The target is an anti-sigma factor antagonist from Micromonosporaceae.

Target sequence: MTEQPATSLDRDDGTVTVRLHGEVDVLTVDEVRMALAEAIRSRPASVVVDLADLTFIDSTGLGAIVFGFQRAREADIAFALARPPAGIHRLLVLSGVLEVIKLSA

Starting minibinder: DPELERYRREFLEVKREFERVREREPPLLPDLVAELSEFFNVSAGLFDLFAREPLDPEIARTWGRAFLRNSREVLEELKREIEEEKRRRN

Folding the sequences together gives this model.
């Protein structure tokens, strides 16, 4: 099968979930930036970034997520991460991202 | 942001010490070393990115303090694990 999109959006009951798929790096990060911007423009009560299908992320991807958090905070929109696979979770812990952005319960 | 630049300089010193440890030690604990190499590389990229684009100062301070603390702890853990592994093998 050919390329899958790096992101998808689902809207449900005031929450926009931005799902990240596969590898997020310099080649795909613009799609992530656009998806986060679209989610925030819709002015939901919350945005959740779902990491369950993410297999790799580099600094450009982590940066896009942190800047998305900053935009959401400026708009008074709740913003959280969800379901990181074990390797991604450890990277998020060590990099300090989870001190800034909370995991969804 | 002067605080973020200070955190970056201190982080680069920790990263440099990690690289010295990696170069001097035999390849003990290769999976841990590879994981930490990835962590330090990703982290250096984040500092470069945040130096070029404005970040809310409160977010930058919260992240920078946690990140620098975690970097130091990870380096000290690596040093300790290397010494324990040497004892196990000898």
């Amino acid at each position: 099968m050919t390329e899958q999109p790096a992101t998808s959006l689902d809207r449900d009951d005031g929450t926009v979930t931005v799902r990240l798929h596969g590898e997020v790096d310099v080649l795909t990060v613009d799609e992530v930036r656009m998806a986060l911007a679209e989610a925030i423009r819709s002015r939901p009560a919350s945005v959740v970034v779902d990491l369950a299908d993410l297999t790799f992320i580099d600094s450009t991807g982590l940066g896009a997520i942190v800047f998305g958090f900053q935009r959401a905070r400026e708009a008074d929109i709740a913003f959280a991460l969800a379901r990181p696979p074990a390797g991604i979770h450890r990277l998020l812990v060590l990099s300090g991202v989870l001190e800034v952005i909370k995991l969804s319960a | 942001d002067p605080e973020l630049e200070r955190y970056r300089r201190e982080f680069l010193e920790v990263k440099r010490e990690f690289e010295r440890v990696r170069e001097r030690e035999p390849p003990l604990l290769p999976d841990l070393v590879a994981e930490l190499s990835e962590f330090f590389n990703v982290s250096a990229g984040l500092f470069d990115l945040f130096a070029r684009e404005p970040l809310d100062p409160e977010i930058a301070r919260t992240w920078g303090r946690a990140f620098l603390r975690n970097s130091r702890e990870v380096l000290e853990e690596l040093k300790r694990e290397i010494e324990e592994e040497k004892r196990r093998r000898n």

All structures and outcomes here come from comparing computed models of the complex, and none is measured.

## Round 1: E53V/I59W

E53V/I59W in the binder is predicted to weaken binding, so the start remains the reference, meaning the best design so far. Loop position 53 touches target F67 either way. In helix 3, I59 lies against target F69, Q70, R73 and V100, but tryptophan keeps only F69 and Q70. Binder F50 also loses packing, and binder E58 its salt bridge. The bulky ring may fit poorly, though either mutation could be responsible.

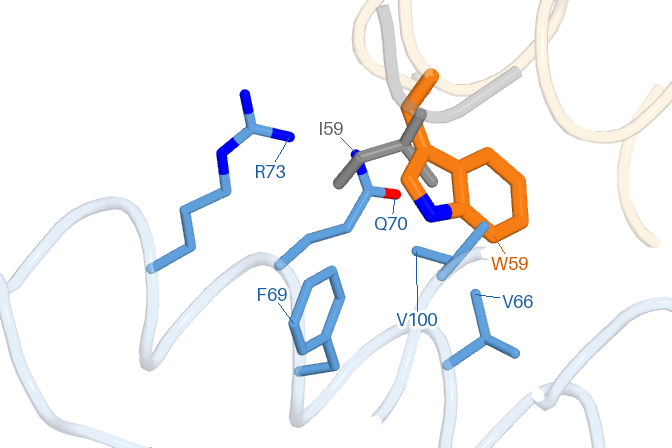
I59W beside target F69, Q70, R73 and V100, with the old side chain gray, the new one orange and target residues blue. Only one of the repeated predictions is pictured each time, with dashes for its possible hydrogen bonds; the text goes by what most predictions agree on, which may be fewer bonds.

## Round 2: G45D

Judged against the reference, G45D makes no real difference to predicted binding and is not kept. This helix 2 glycine only grazes target S59, while aspartate rests against it. The added contact apparently counts for little.

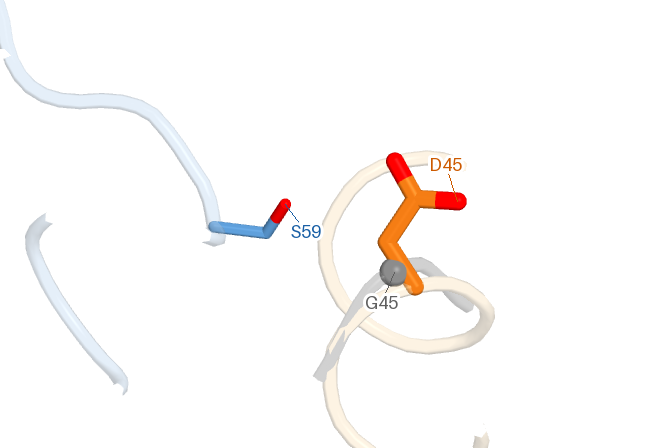
G45D next to target S59.

## Round 3: W63I

Honestly, the W63I mutant looks like an improvement in the model, and it becomes the reference. This helix 3 position gives up a hydrogen bond to the backbone of target S95, keeps G96 and V100, and picks up V66. Binder L55 also reaches target V66 and Q70, although the binder's E58 salt bridge goes. A compact, branched side chain probably suits this nonpolar patch better than a broad indole.

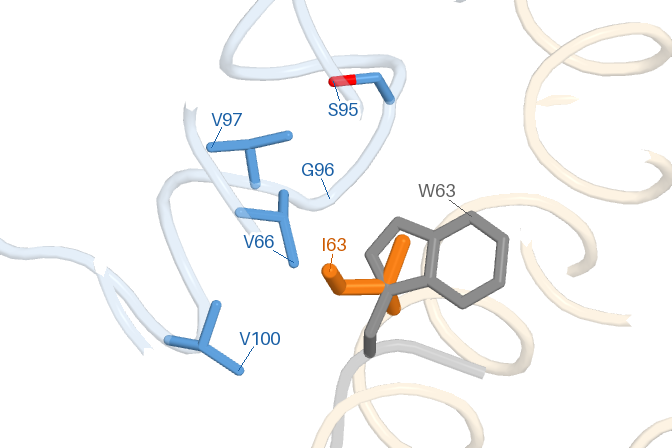
W63I among target V66, S95, G96, V97 and V100.

## Round 4: L49Y

In silico, L49Y should lower affinity, so leucine stays. From helix 2, L49 skims target S59, T60 and G63. Tyrosine sits against G63 and hydrogen bonds to its backbone, but binder E53 comes away from target F67. Accommodating the ring may cost more than the new bond returns.

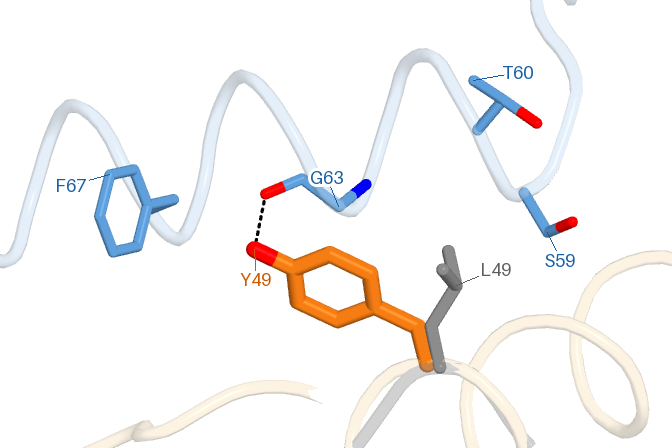
L49Y near target S59, T60, G63 and F67.

## Round 5: L46M/I63R

L46M/I63R greatly weakens predicted binding and is dropped. In the reference, L46 of helix 2 touches target L62, and I63 covers target V66, G96 and V100. The mutant cannot be placed reliably, so there are no new contacts to read. Burying a charged arginine is the natural suspect, but the pair does not isolate it.

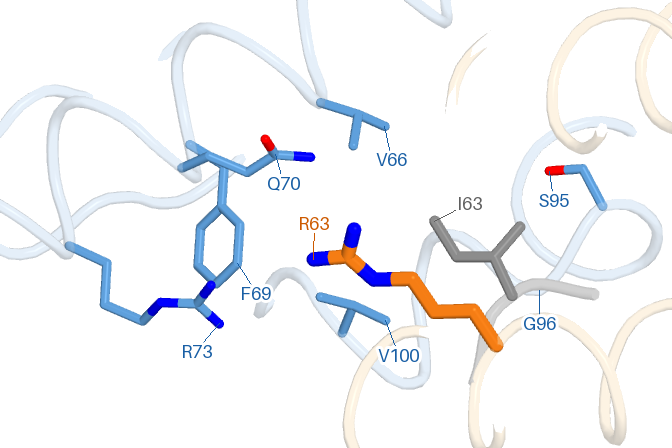
I63R with target residues including V66, S95, G96 and V100.

## Round 6: V74F

Compared with the reference, V74F gives diminished binding in the model and is set aside. Both side chains meet target L94 from helix 3, and binder L46 even regains a contact with target S59. The contacts do not explain the decline.

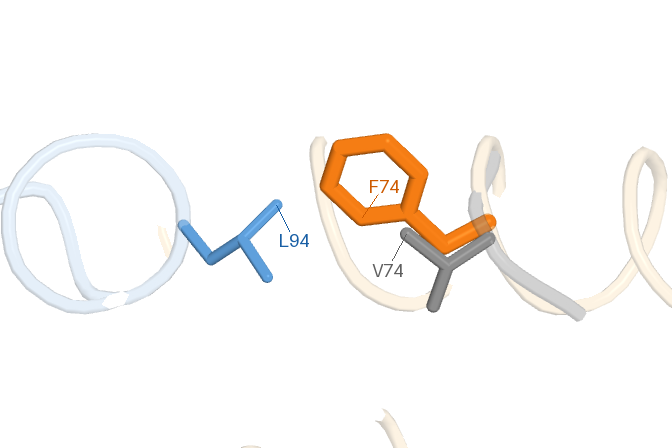
V74F against target L94.

## Round 7: A66G

The A66G mutant looks like a wash in the prediction, so alanine remains. Its methyl group in helix 3 leans on target E99, whereas glycine only brushes E99 and L94. That small contact seems dispensable.

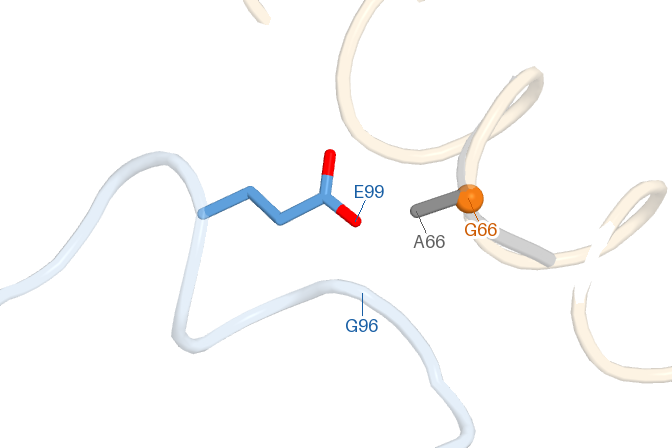
A66G beside target G96 and E99.

## Round 8: E53Q

By calculation, E53Q should leave affinity about where it is, and the reference stands. Glutamine lies against target F67 just as glutamate does. The two are similar in shape, which suggests that the charge at this loop position matters little.

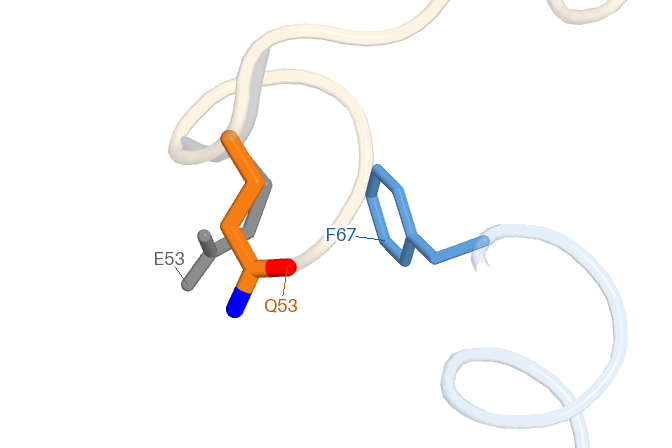
E53Q alongside target F67.

## Round 9: I59E

I59E in the binder is predicted to weaken binding sharply and is rejected. Glutamate still touches target F69 and V100, and replaces isoleucine's packing on Q70 and R73 with a hydrogen bond and a salt bridge, respectively. Binder E53 also loses target F67. The polar pairings look attractive, but probably cannot repay the cost of stripping water from a carboxylate beside nonpolar side chains.

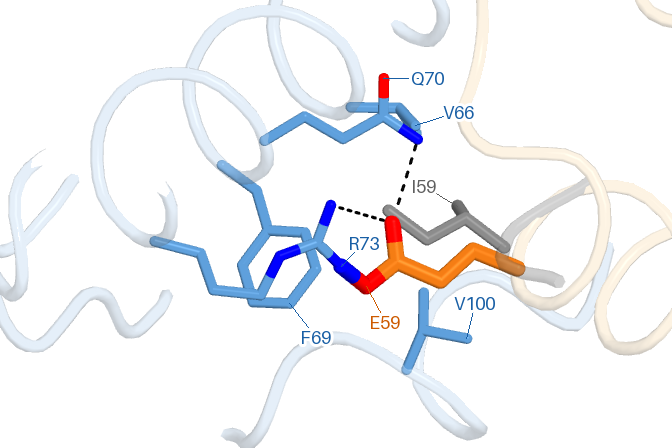
I59E among target V66, F69, Q70, R73 and V100.

## Round 10: L46N

Set against the reference, L46N brings essentially no change in modelled binding and is not adopted. Leucine rests on target L62, while asparagine hardly reaches S59, L62 or S95. Binder V42 and F50 lose some packing, but binder E53 gains a salt bridge to target R33 and binder P54 meets target F67. These shifts may cancel out.

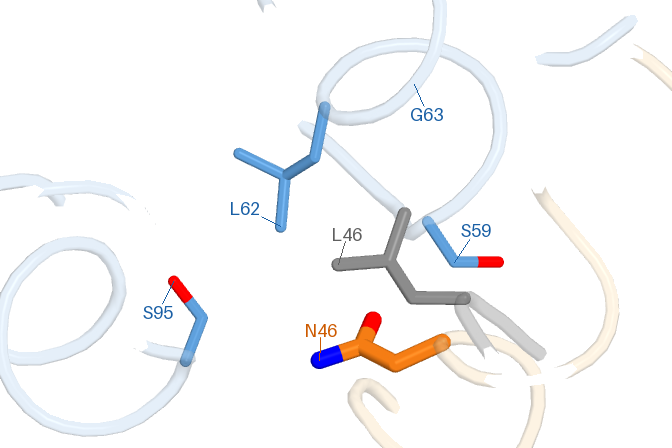
L46N near target S59, L62, G63 and S95.

## Round 11: A34E

Frankly, A34E looks neutral in the model, and it is not carried forward. Neither residue makes a lasting contact with the target from this spot in helix 2, which presumably explains why a new charge is tolerated.

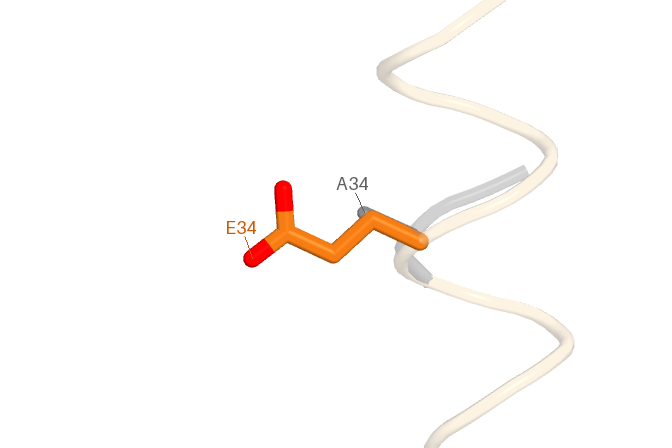
A34E, with no target residue close enough to draw.

## Round 12: E38H

In silico, E38H should raise affinity, and it joins W63I in the reference. Glutamate at this helix 2 position has no consistent partner. Histidine settles against target F56 and hydrogen bonds to the backbone of target I57. Engaging this target loop with a ring that can both pack and bond seems to outweigh the packing that helix 3 loses on target Q70 and E99.

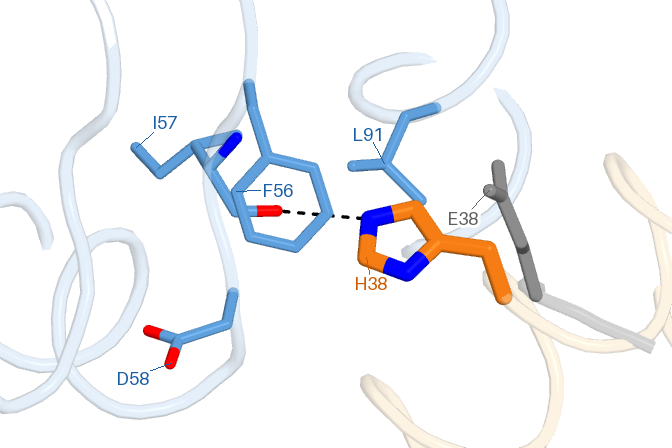
E38H beside target F56, I57, D58 and L91.

## Round 13: F39I

F39I leaves predicted binding much as it is, so phenylalanine stays. Both residues contact target L91 and L94 from helix 2, and isoleucine adds R90. Helix 3 recovers some packing, while binder N70 loses its hydrogen bond to the backbone of target L94. A sizeable nonpolar side chain appears to suffice here, aromatic or not.

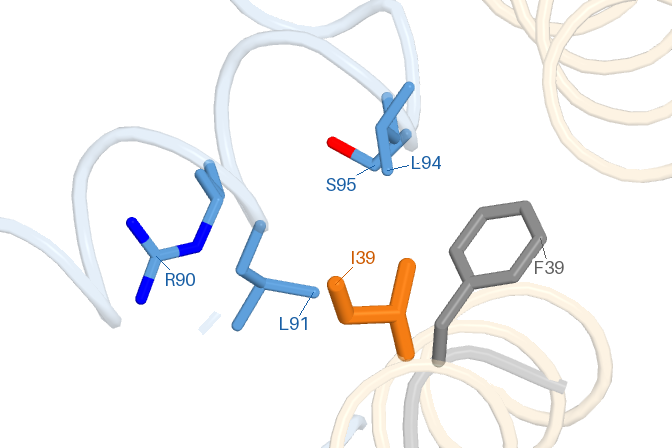
F39I against target R90, L91, L94 and S95.

## Round 14: F39V/I63W

Relative to the reference, F39V/I63W confers far poorer predicted binding and is discarded. Valine keeps phenylalanine's contacts with target L91 and L94. Tryptophan bonds to the backbone of target S95 again but loses V66, and binder P54 and L55 let go of target Q70. Round 3 points toward tryptophan as the cause, though the smaller valine may contribute.

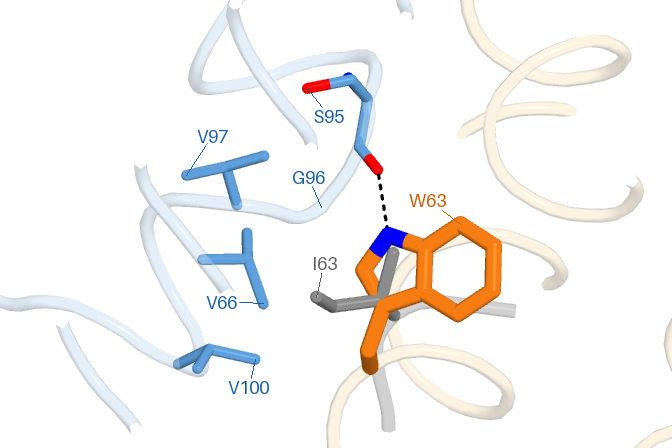
I63W near target V66, S95, G96, V97 and V100.

## Round 15: L55Y/F67A

The L55Y/F67A mutant looks like a step forward in the model, and both mutations enter the reference. In the binder's loop, tyrosine keeps leucine's contacts with target V66 and F67, leaves Q70, and reaches G63 with both packing and a hydrogen bond to its backbone. In helix 3, binder position 67 still touches target S95 as alanine. Binder F39, V42 and D56 gain packing, while L46, F50 and E53 lose some. The tyrosine bond is a tempting explanation, but removing the binder's phenylalanine could also help the helices settle, and neither mutation is tested alone.

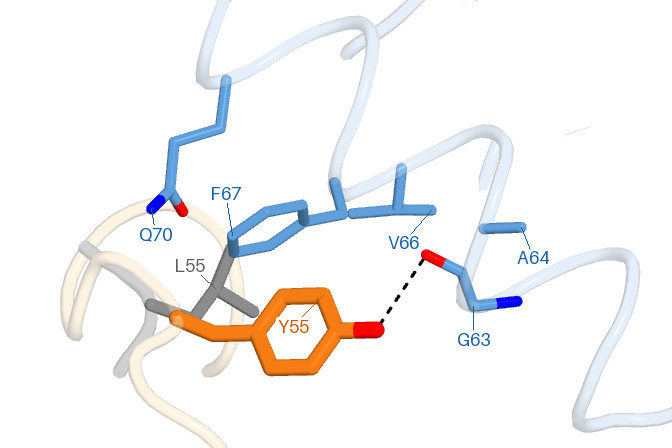
L55Y among target G63, A64, V66, F67 and Q70.

## Round 16: N70M

Computationally, N70M should have little effect on affinity, and asparagine is retained. From helix 3, N70 hydrogen bonds to the backbones of target V93 and L94 and lies against L94. Methionine keeps only the packing, and binder V74 loses touch with L94. Those bonds seem not to be essential, perhaps because a greasier side chain compensates.

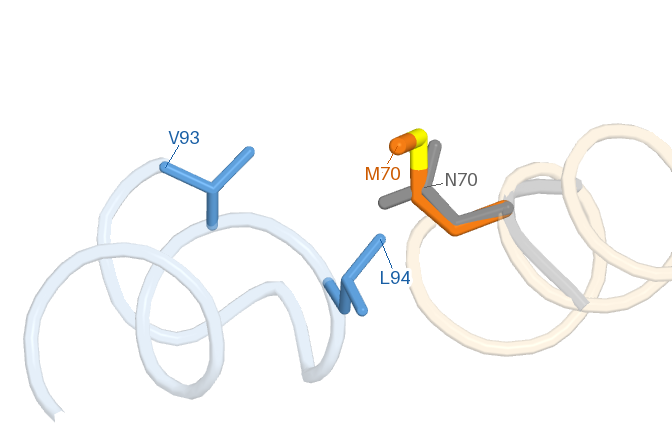
N70M next to target V93 and L94.

## Round 17: L46K/I63G

L46K/I63G is expected to weaken binding, so the reference holds. Lysine trades leucine's contact with target L62 for packing on S95 and a hydrogen bond to its backbone. Glycine all but abandons the target patch of V66, G96, V97 and V100 that isoleucine covers. An empty space there and a less stable helix are plausible causes, but lysine's share is unknown.

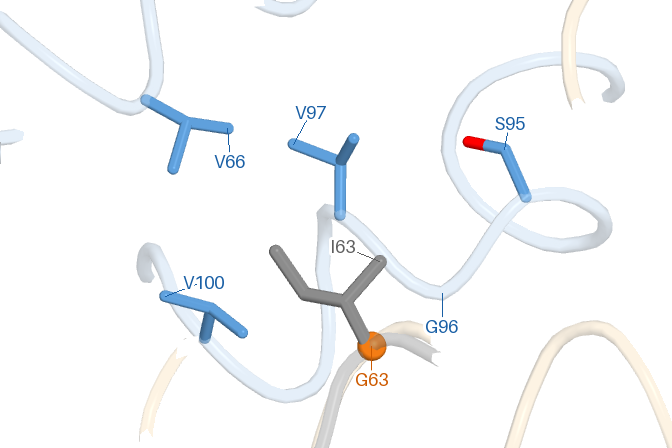
I63G facing target V66, S95, G96, V97 and V100.

## Round 18: I63W

Judged against the reference, I63W alone gives greatly diminished predicted binding, and isoleucine stays. Tryptophan retains target V66, V97 and V100, loses G96, and hydrogen bonds to the S95 backbone. Meanwhile binder V42 loses target L62, and binder A67 loses target S95. Together with rounds 3 and 14, this suggests that the indole is too bulky to let the surrounding interface seat well.

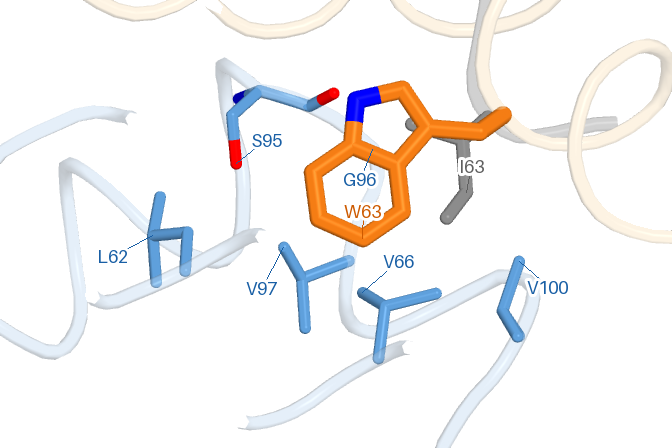
I63W surrounded by target L62, V66, S95, G96, V97 and V100.

## Round 19: F50M

Honestly, F50M looks like a wash in the model, and it is not kept. By now this helix 2 phenylalanine only grazes target V66, and methionine finds no regular partner. Binder L49 gains target S59 while binder I63 loses target V97. Position 50 seems peripheral in this background.

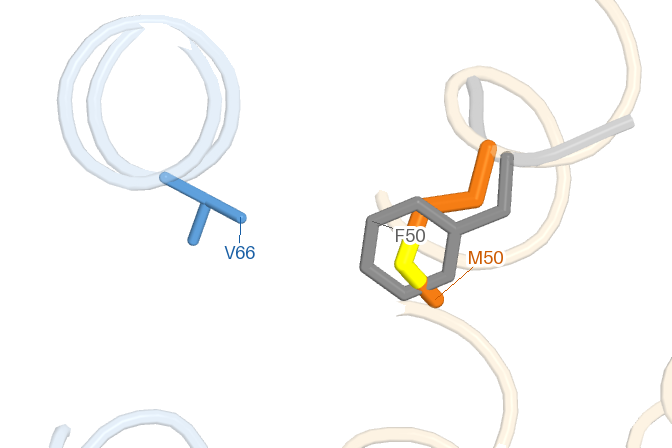
F50M near target V66.

## The best design and what the target wants

The best of the series is the round 15 design, E38H/L55Y/W63I/F67A relative to the start. It ranks far above the start, and its interface is predicted with confidence.

Final sequence: DPELERYRREFLEVKREFERVREREPPLLPDLVAELSHFFNVSAGLFDLFAREPYDPEIARTIGRAALRNSREVLEELKREIEEEKRRRN

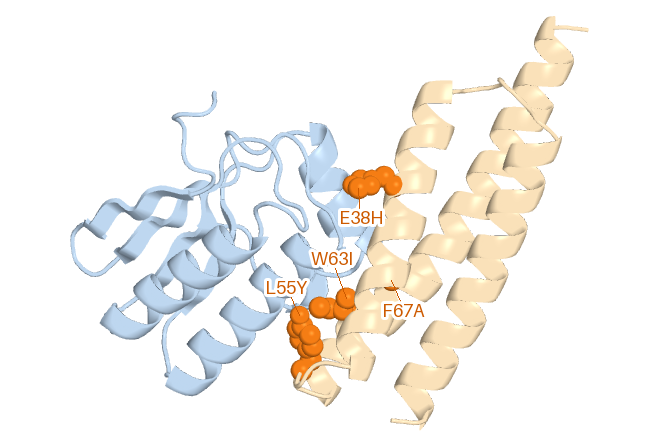
The whole final complex, with the target pale blue, the binder pale orange and side chains that differ from the start as orange spheres.

The predictions favor medium-sized nonpolar side chains at binder positions 59 and 63, covering the target surface around V66, F69, V97 and V100. Isoleucine is the best residue tried at both. Binder F39, V42 and V74 extend the nonpolar contact over target L62, L91 and L94, with isoleucine also acceptable at 39.

Around that core, the models favor rings that both pack and bond to the target's backbone: histidine at 38 for target F56 and I57, and tyrosine at 55 for target G63, the latter tested only together with alanine at binder 67. Binder E35, D56 and R69 form salt bridges with target R90, R73 and E99, respectively, though no round tests their worth. Binder positions 34, 45, 46, 50, 53, 66 and 70 each tolerate the single mutation tried.

Above all, the predictions argue against glutamate at 59 and tryptophan at 63, and also against tyrosine at 49 and phenylalanine at 74. Tryptophan at 59 and arginine or glycine at 63 are suspect, but appear only in double mutants. On this target, a new hydrogen bond or salt bridge seems to help only when the side chain carrying it also fits its surroundings.